The target was a bacterial carbonic anhydrase.

Target sequence: MAKGKFGTSINCMDGRVQLPMIDWMKENFGVDYVDMVTEPGPDKIVSSCSPGRLRGIQEKVKISVDKHGSKHVVIAGHDDCAGHPVSREKHIEDIKAAMQVIKGWGLPVSIYGVWINSAWQVELIDTIEAA

Starting minibinder sequence: SLKELREEVKKILEEWKKASEEEREKMLKEVKKKLKKIHGEVSAELGYPVPIPVDDIEDWDLKDVEFFIEFLVNFLN

Predicted starting complex, target first:
């Protein structure tokens, strides 16, 4: 088991969100490290893709949970996302749907849906506590 | 009911896990048909669609099918 506390983030590959997400997770969960699992518009992808794409994402999250001991998994949407150019409201719908997909992976984690706004600040949308 | 659907999916998973890879290939078409029906029934019971689409289910390989069966068991838990 790797040393230190880890969290898992499923967020966009957009460079503007990486440090805001890392900082927010360190502050809110007391983790030392964040495993960044990136996709172009991951709230859209996790909420709408077939198993083939989802299995790849799940595999990386499982490494973070099983090998690094992550107890917190975040799924994020963000403002001005090239991979998902839709309203904040649609992003929030997709974030919540993606949380339900991740819940269906049966991992022993708490799941957090977040929105990263135009000021690159992280807003907590919803939480699904670990069983 | 969702409870009955959950038990049906759990039985599918048990039979799938017991099967060899060769047996899984033979049962694949029937399992896909059952899963597509279960997807629709669960969605109707919930009042919103199960968030993994099944429109392309005919293209799913054995790993995709297993992923979805396991997802449904956990999702309905």
């Amino acid at each position: 088991m790797a040393k230190g506390k880890f969290g898992t983030s499923i967020n966009c590959m957009d460079g503007r969100v990486q440090l805001p997400m890392i900082d927010w997770m360190k502050e809110n969960f007391g983790v030392d490290y964040v495993d960044m699992v990136t996709e172009p518009g991951p709230d859209k992808i996790v909420s709408s893709c077939s198993p083939g794409r989802l299995r790849g994402i799940q595999e990386k999250v499982k490494i973070s949970v099983d090998k690094h001991g992550s107890k917190h998994v975040v799924i994020a949407g963000h403002d001005d996302c090239a991979g998902h150019p839709v309203s904040r409201e649609k992003h929030i719908e997709d974030i919540k749907a993606a949380m339900q997909v991740i819940k269906g992976w049966g991992l022993p984690v708490s799941i957090y849906g977040v929105w990263i706004n135009s000021a690159w600040q992280v807003e907590l949308i919803d939480t699904i506590e670990a069983a | 009911s969702l409870k009955e659907l959950r038990e049906e999916v759990k039985k599918i998973l048990e039979e799938w896990k017991k099967a060899s890879e060769e047996e899984r290939e033979k049962m694949l078409k029937e399992v896909k048909k059952k899963l597509k029906k279960i997807h629709g029934e669960v969605s109707a019971e919930l009042g919103y669609p199960v968030p993994i689409p099944v429109d392309d289910i005919e293209d799913w390989d054995l790993k995709d099918v297993e992923f979805f069966i396991e997802f449904l068991v956990n999702f309905l838990n």

All structures and outcomes here were computed predictions of the interface, and none was tested by experiment.

Round 1 combined I52L and K63E, and the variant scored far below the starting design, which remained the parent. In the parent, the binder's loop residue Ile52 lay against target Pro51, Leu54 and Val101, while Lys63, on the binder's third helix, rested against target Arg55. The variant could not be placed reliably on the target. Reshaping a hydrophobic contact or reversing a charge could each have been responsible, and this round did not separate them.

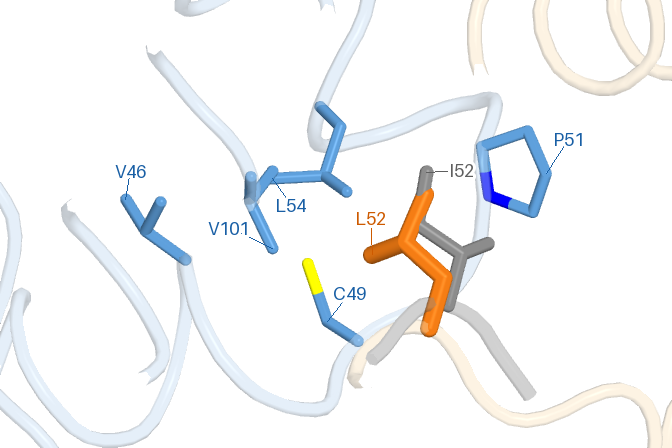
I52L beside target Pro51, Leu54 and Val101, with the old side chain in gray, the new one in orange and target residues in blue. Here and below, any dashes link polar atoms that lie close in one sampled model; the text follows the consensus of the predictions, so the two can differ.

Round 2 tried F67H, which was computed to be strongly unfavorable. From the third helix, binder Phe67 had touched target Pro51, Leu54, Arg55 and Gln58, whereas histidine left no dependable binding arrangement. Histidine keeps a rigid ring but adds polar nitrogens, which may have lacked hydrogen-bond partners beside the target's proline and leucine.

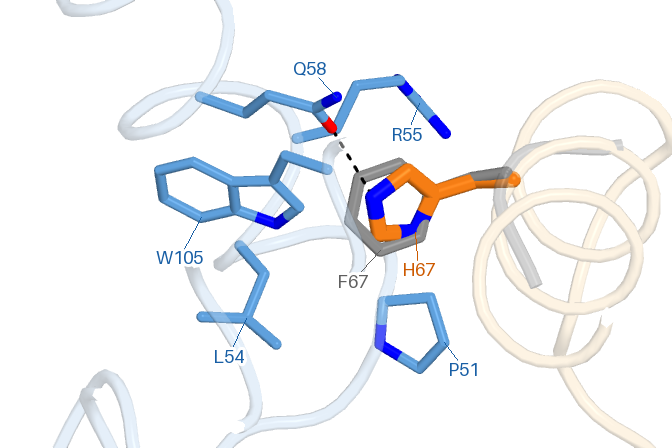
F67H with target Pro51, Leu54, Arg55 and Gln58.

In round 3, P49E and F67N together scored above the parent, and both were carried forward. Binder position 49, in the loop, made no consistent target contact as either proline or glutamate. Asn67 only grazed target Arg55 and Gln58, giving up the broader packing of phenylalanine, and binder Ile52 lost its contact with target Leu54. An aromatic ring at position 67 was therefore dispensable in this setting. The contacts did not explain the gain, however, and neither edit could be credited alone.

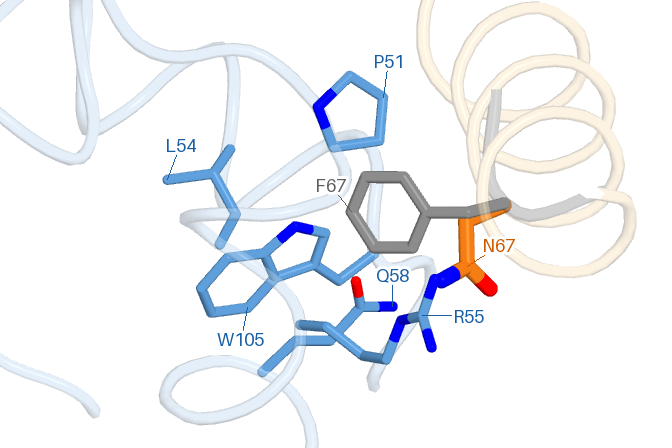
F67N with target Pro51, Leu54, Arg55 and Gln58.

Round 4 introduced F75N and scored far below the new parent. Binder Phe75, near the end of the third helix, had only brushed target Gln100 and Gly104, yet with asparagine the complex became uncertain. Such light contact hardly accounted for so large a loss. The ring may also have sheltered neighboring nonpolar groups or supported the binder's own fold.

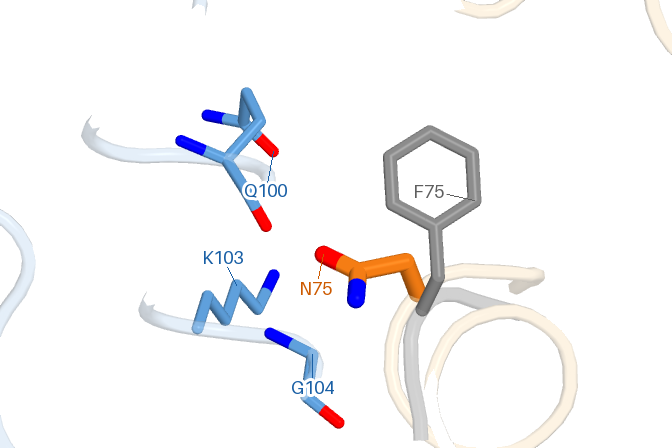
F75N near target Gln100, Lys103 and Gly104.

Round 5 paired D56I with F71Y, a combination computed to be highly unfavorable. Asp56, in the binder's loop, had hydrogen-bonded to target Ser50, and Phe71, on the third helix, had covered target Val101 and Gly104. No trustworthy placement emerged for the variant. An isoleucine side chain cannot form that hydrogen bond, and tyrosine brings a hydroxyl to a largely nonpolar contact, so either edit was a plausible cause.

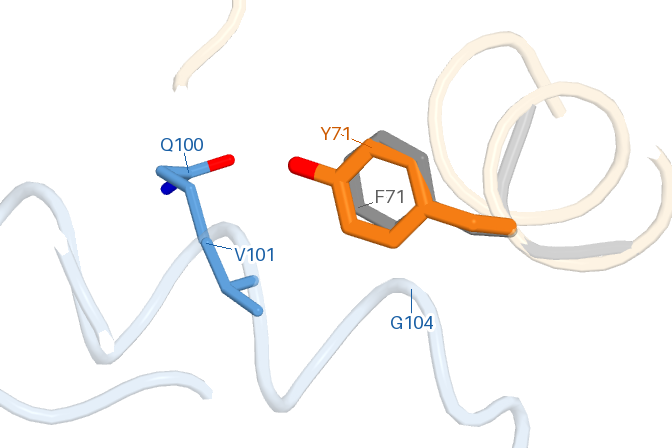
F71Y, with the variant laid onto the parent's pose, near target Gln100, Val101 and Gly104.

Round 6 made the single edit D56T, which scored far below the parent. The binder's position on the target became unclear, so no replacement for the hydrogen bond to target Ser50 could be identified. Threonine can form hydrogen bonds, but it is neutral and branches close to the backbone. The result suggested that this loop position depended on aspartate's charge or geometry, and that polarity alone was insufficient.

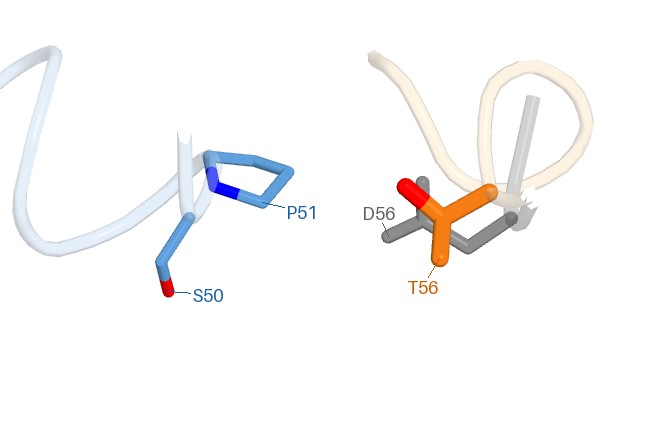
D56T beside target Ser50 and Pro51.

Round 7 changed adjacent loop residues with P51K and I52L, and the result was computed to be strongly unfavorable. The binder's own Pro51 had rested on target Val101, while binder Ile52 had spanned target Pro51 and Val101. The variant had no reliable docked structure. Lysine replaced a compact, rigid ring with a flexible charged chain, probably a poor match for valine, although its effect was confounded with that of leucine.

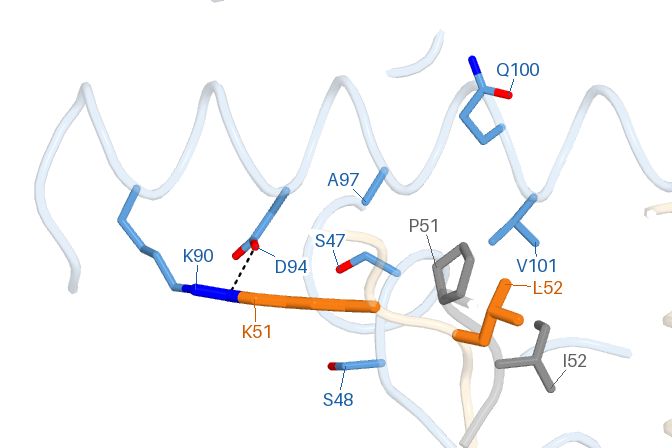
P51K and I52L with target residues including Ser47, Ser48, Ala97 and Val101.

With D61M, round 8 scored far below the parent. Binder Asp61, in the loop just before the third helix, had formed a salt bridge with target Arg55, and the methionine variant could not be positioned with confidence. Methionine has no negative charge to offer an arginine. Losing that pairing was a likely cause, though aspartate may also have stabilized the start of the helix.

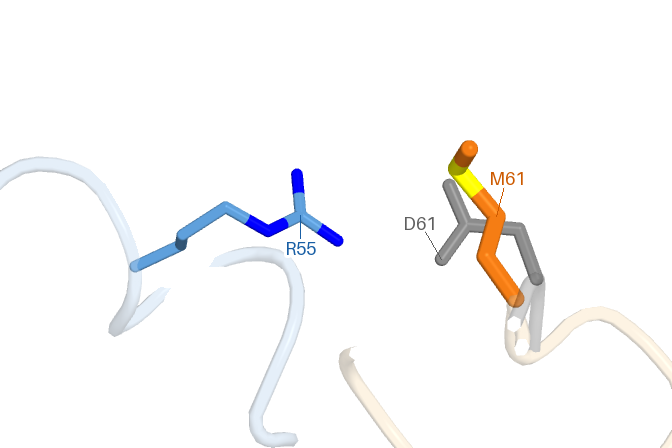
D61M beside target Arg55.

Round 9 tested I52L alone, and it was computed to be very unfavorable. Where binder Ile52 had reached both target Pro51 and Val101, Leu52 retained only Val101. Binder Asp64 also lost its packing against target Pro51. Leucine and isoleucine have the same atoms but branch at different carbons, so shape appeared to matter beyond size or hydrophobicity. This edit might have sufficed for the losses in rounds 1 and 7, which left the effects of K63E and P51K unresolved.

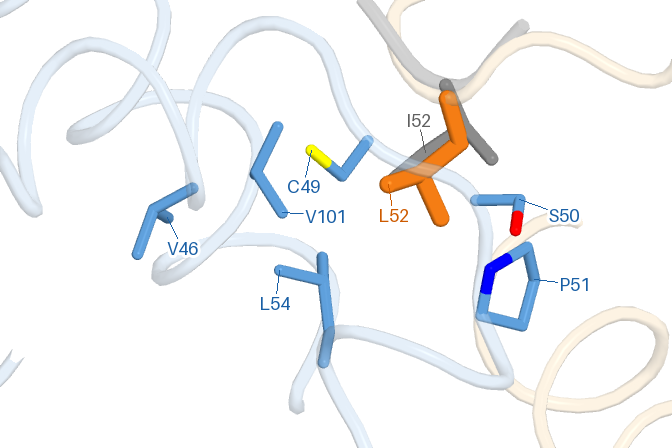
I52L among target Val46, Cys49, Pro51, Leu54 and Val101.

In round 10, I52V and F75S jointly scored far below the parent. The variant gave no credible complex to compare with the parent, in which binder Ile52 met target Pro51 and Val101 and binder Phe75 skimmed target Gln100 and Gly104. Valine keeps isoleucine's branching but is one carbon smaller. Serine, like asparagine in round 4, replaced a large ring with a small polar group, so the loss could not be assigned to valine.

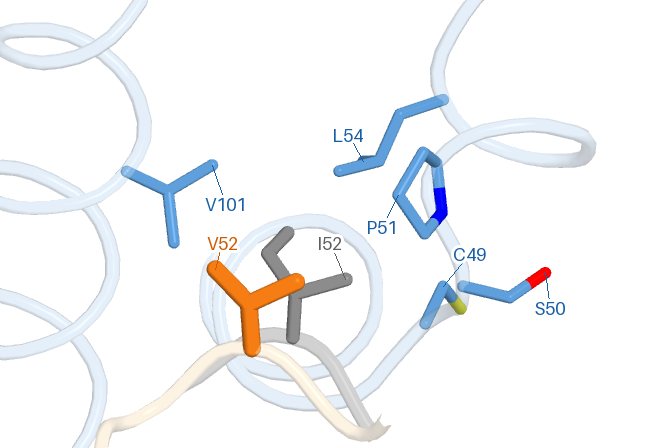
I52V with target Cys49, Ser50, Pro51, Leu54 and Val101.

Round 11 brought together P53L and D64N, which were computed to be strongly unfavorable as a pair. Binder Pro53 had lain along the target loop of Ser48, Cys49 and Ser50. Asp64, on the third helix, had touched target Pro51 and formed a salt bridge with target Arg55. The variant's placement was uncertain. Leucine might have crowded the loop, the neutral amide might have weakened the attraction to arginine, or both.

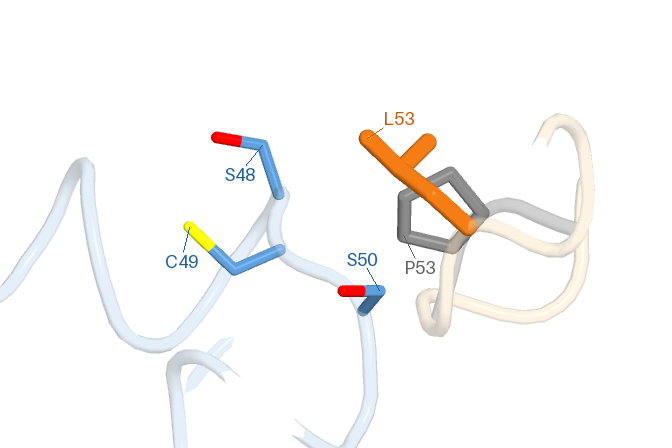
P53L beside target Ser48, Cys49 and Ser50.

Round 12 tried P53V, which scored above the parent and was carried forward with P49E and F67N. Binder Val53 kept the contacts with target Ser48, Cys49 and Ser50 and added a backbone-to-backbone hydrogen bond with Cys49. Binder Pro51 also gained contact with target Ala97. Proline lacks a backbone amide hydrogen and restricts the chain's shape, so replacing it plausibly allowed the new bond. Leucine had offered that hydrogen too, but its greater bulk or the accompanying D64N may have outweighed any benefit.

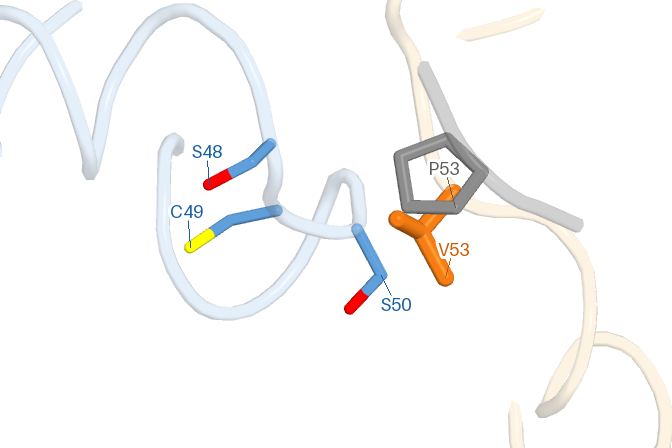
P53V beside target Ser48, Cys49 and Ser50.

The edits of round 13, I52V and K63R, were computed to be highly unfavorable against this updated parent. Binder Ile52 had contacted target Pro51 and Val101, and binder Lys63 had leaned on target Arg55, but the variant yielded no dependable arrangement. Valine may have left a gap, while arginine may have fitted poorly beside the target's own arginine. Both edits looked conservative, and neither was isolated.

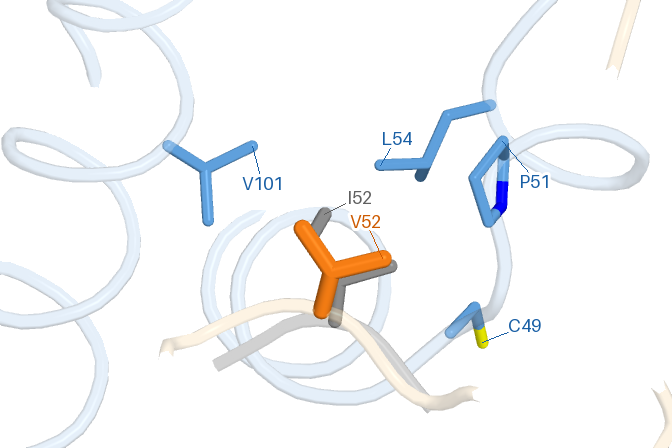
I52V near target Cys49, Pro51, Leu54 and Val101.

Round 14 applied D64N alone and scored below the parent. Binder Asn64 still touched target Pro51, but the salt bridge to target Arg55 became a hydrogen bond, and binder Pro51 lost its contact with target Ala97. Because asparagine is close to aspartate in shape, the comparison suggested that the negative charge itself helped. The surviving hydrogen bond may explain why this loss was more moderate than that from D61M.

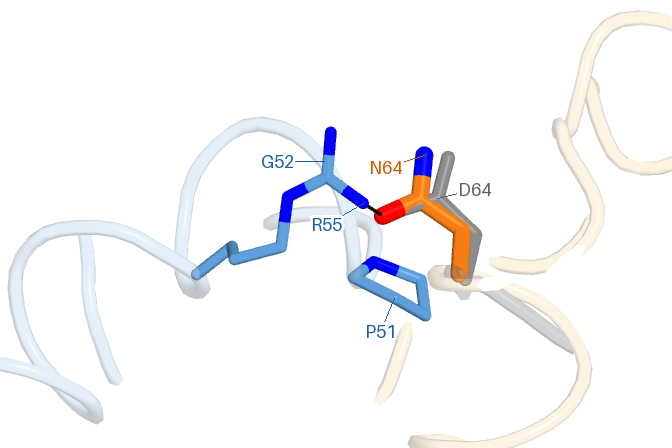
D64N with target Pro51, Gly52 and Arg55.

Round 15 combined P51Q and D56N, and the pair scored far below the parent. Binder Pro51 had sat against target Ala97 and Val101, and binder Asp56 had bonded to target Ser50. The new contacts could not be established. Glutamine put a flexible polar chain at a nonpolar patch, while asparagine removed a charge that round 6 had suggested might matter. Either could have disturbed the loop.

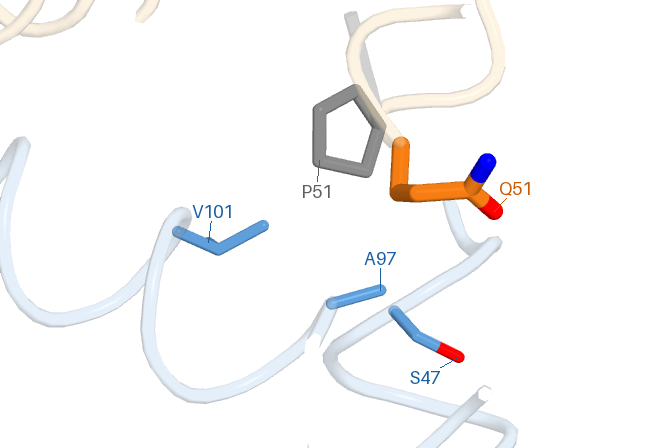
P51Q near target Ser47, Ala97 and Val101.

In round 16, N67D with F71K was computed to be very unfavorable. Binder Asn67 had made only glancing contact with target Arg55 and Gln58, whereas binder Phe71 had packed against target Val101 and Gly104. The variant had no reliable placement. Aspartate might in principle attract the nearby arginine, but any such benefit could have been masked by putting a charged lysine on a nonpolar surface.

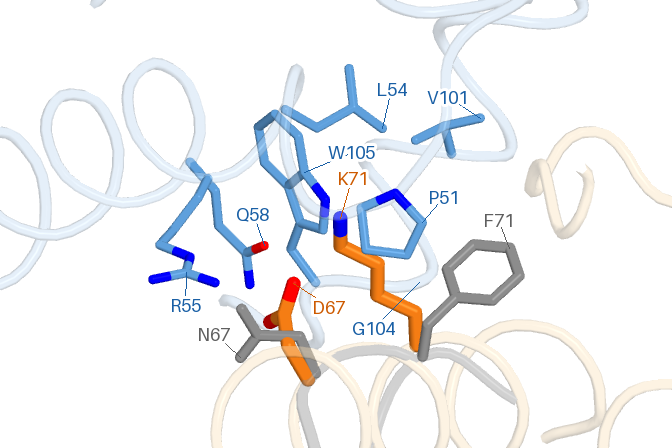
F71K and N67D, with the variant laid onto the parent's pose, near target Arg55, Gln58, Val101 and Gly104.

Round 17 tested F71L, which scored far below the parent. In place of a complex with binder Phe71 against target Val101 and Gly104, the prediction gave no clear binding arrangement. Leucine is also hydrophobic, so that property alone was not enough. A flat ring may fit especially well over a helical glycine, which has no side chain to obstruct it. A preference for a flat, nonpolar ring also agreed with the tyrosine and lysine variants, though each carried a second edit.

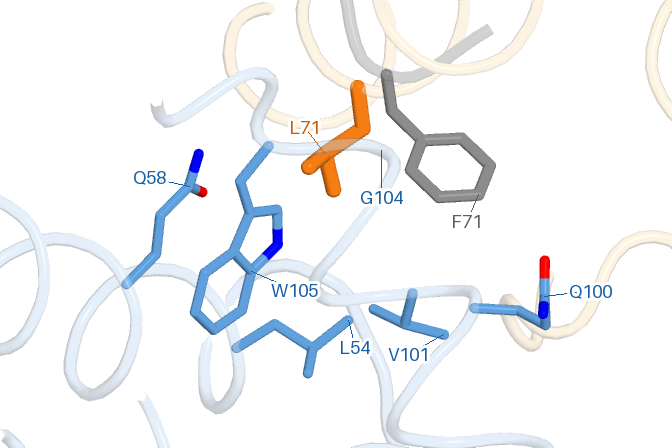
F71L with target Gln100, Val101, Gly104 and Trp105.

The best design overall came from round 12 and carried P49E, P53V and F67N. It scored far above the starting design, and its interface was predicted with confidence.

Final sequence: SLKELREEVKKILEEWKKASEEEREKMLKEVKKKLKKIHGEVSAELGYEVPIVVDDIEDWDLKDVENFIEFLVNFLN

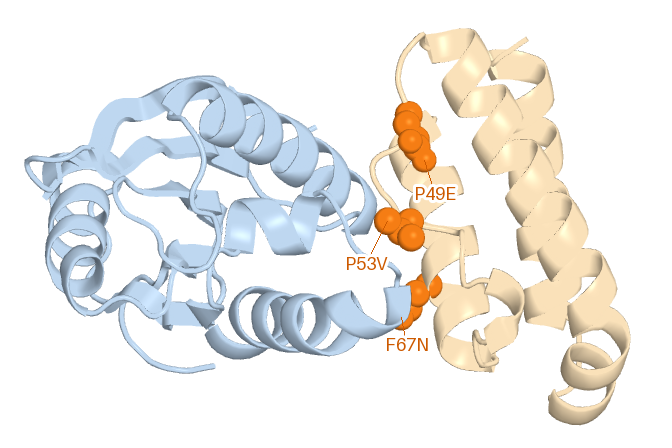
The final complex, with the target in pale blue, the binder in pale orange and side chains that differ from the start as orange spheres.

Taken together, the predictions favored a closely fitted binder loop. Its Pro51 lay against target Ala97 and Val101, and its Ile52 bridged target Pro51 and Val101, where even leucine was a poor substitute. At binder position 53 they favored valine, with a compact side chain and a backbone able to bond to target Cys49. Binder Trp60 and Phe68 added aromatic packing around target Pro51, and binder Asn74 bonded to the backbone of target Gly104, although these three positions were never edited.

The predictions also favored aspartate at binder position 56, facing target Ser50, and at positions 61 and 64, facing target Arg55. Lys63 stayed beside that arginine, but its replacements were never tested alone. Further along the third helix, phenylalanine was preferred at position 71, over target Val101 and Gly104, and at position 75, against target Gln100, while position 67 accommodated a small neutral amide. The changes to avoid, by these predictions, were neutralizing the three aspartates, altering the branching of Ile52, placing histidine at position 67 and removing the ring at position 71 or 75.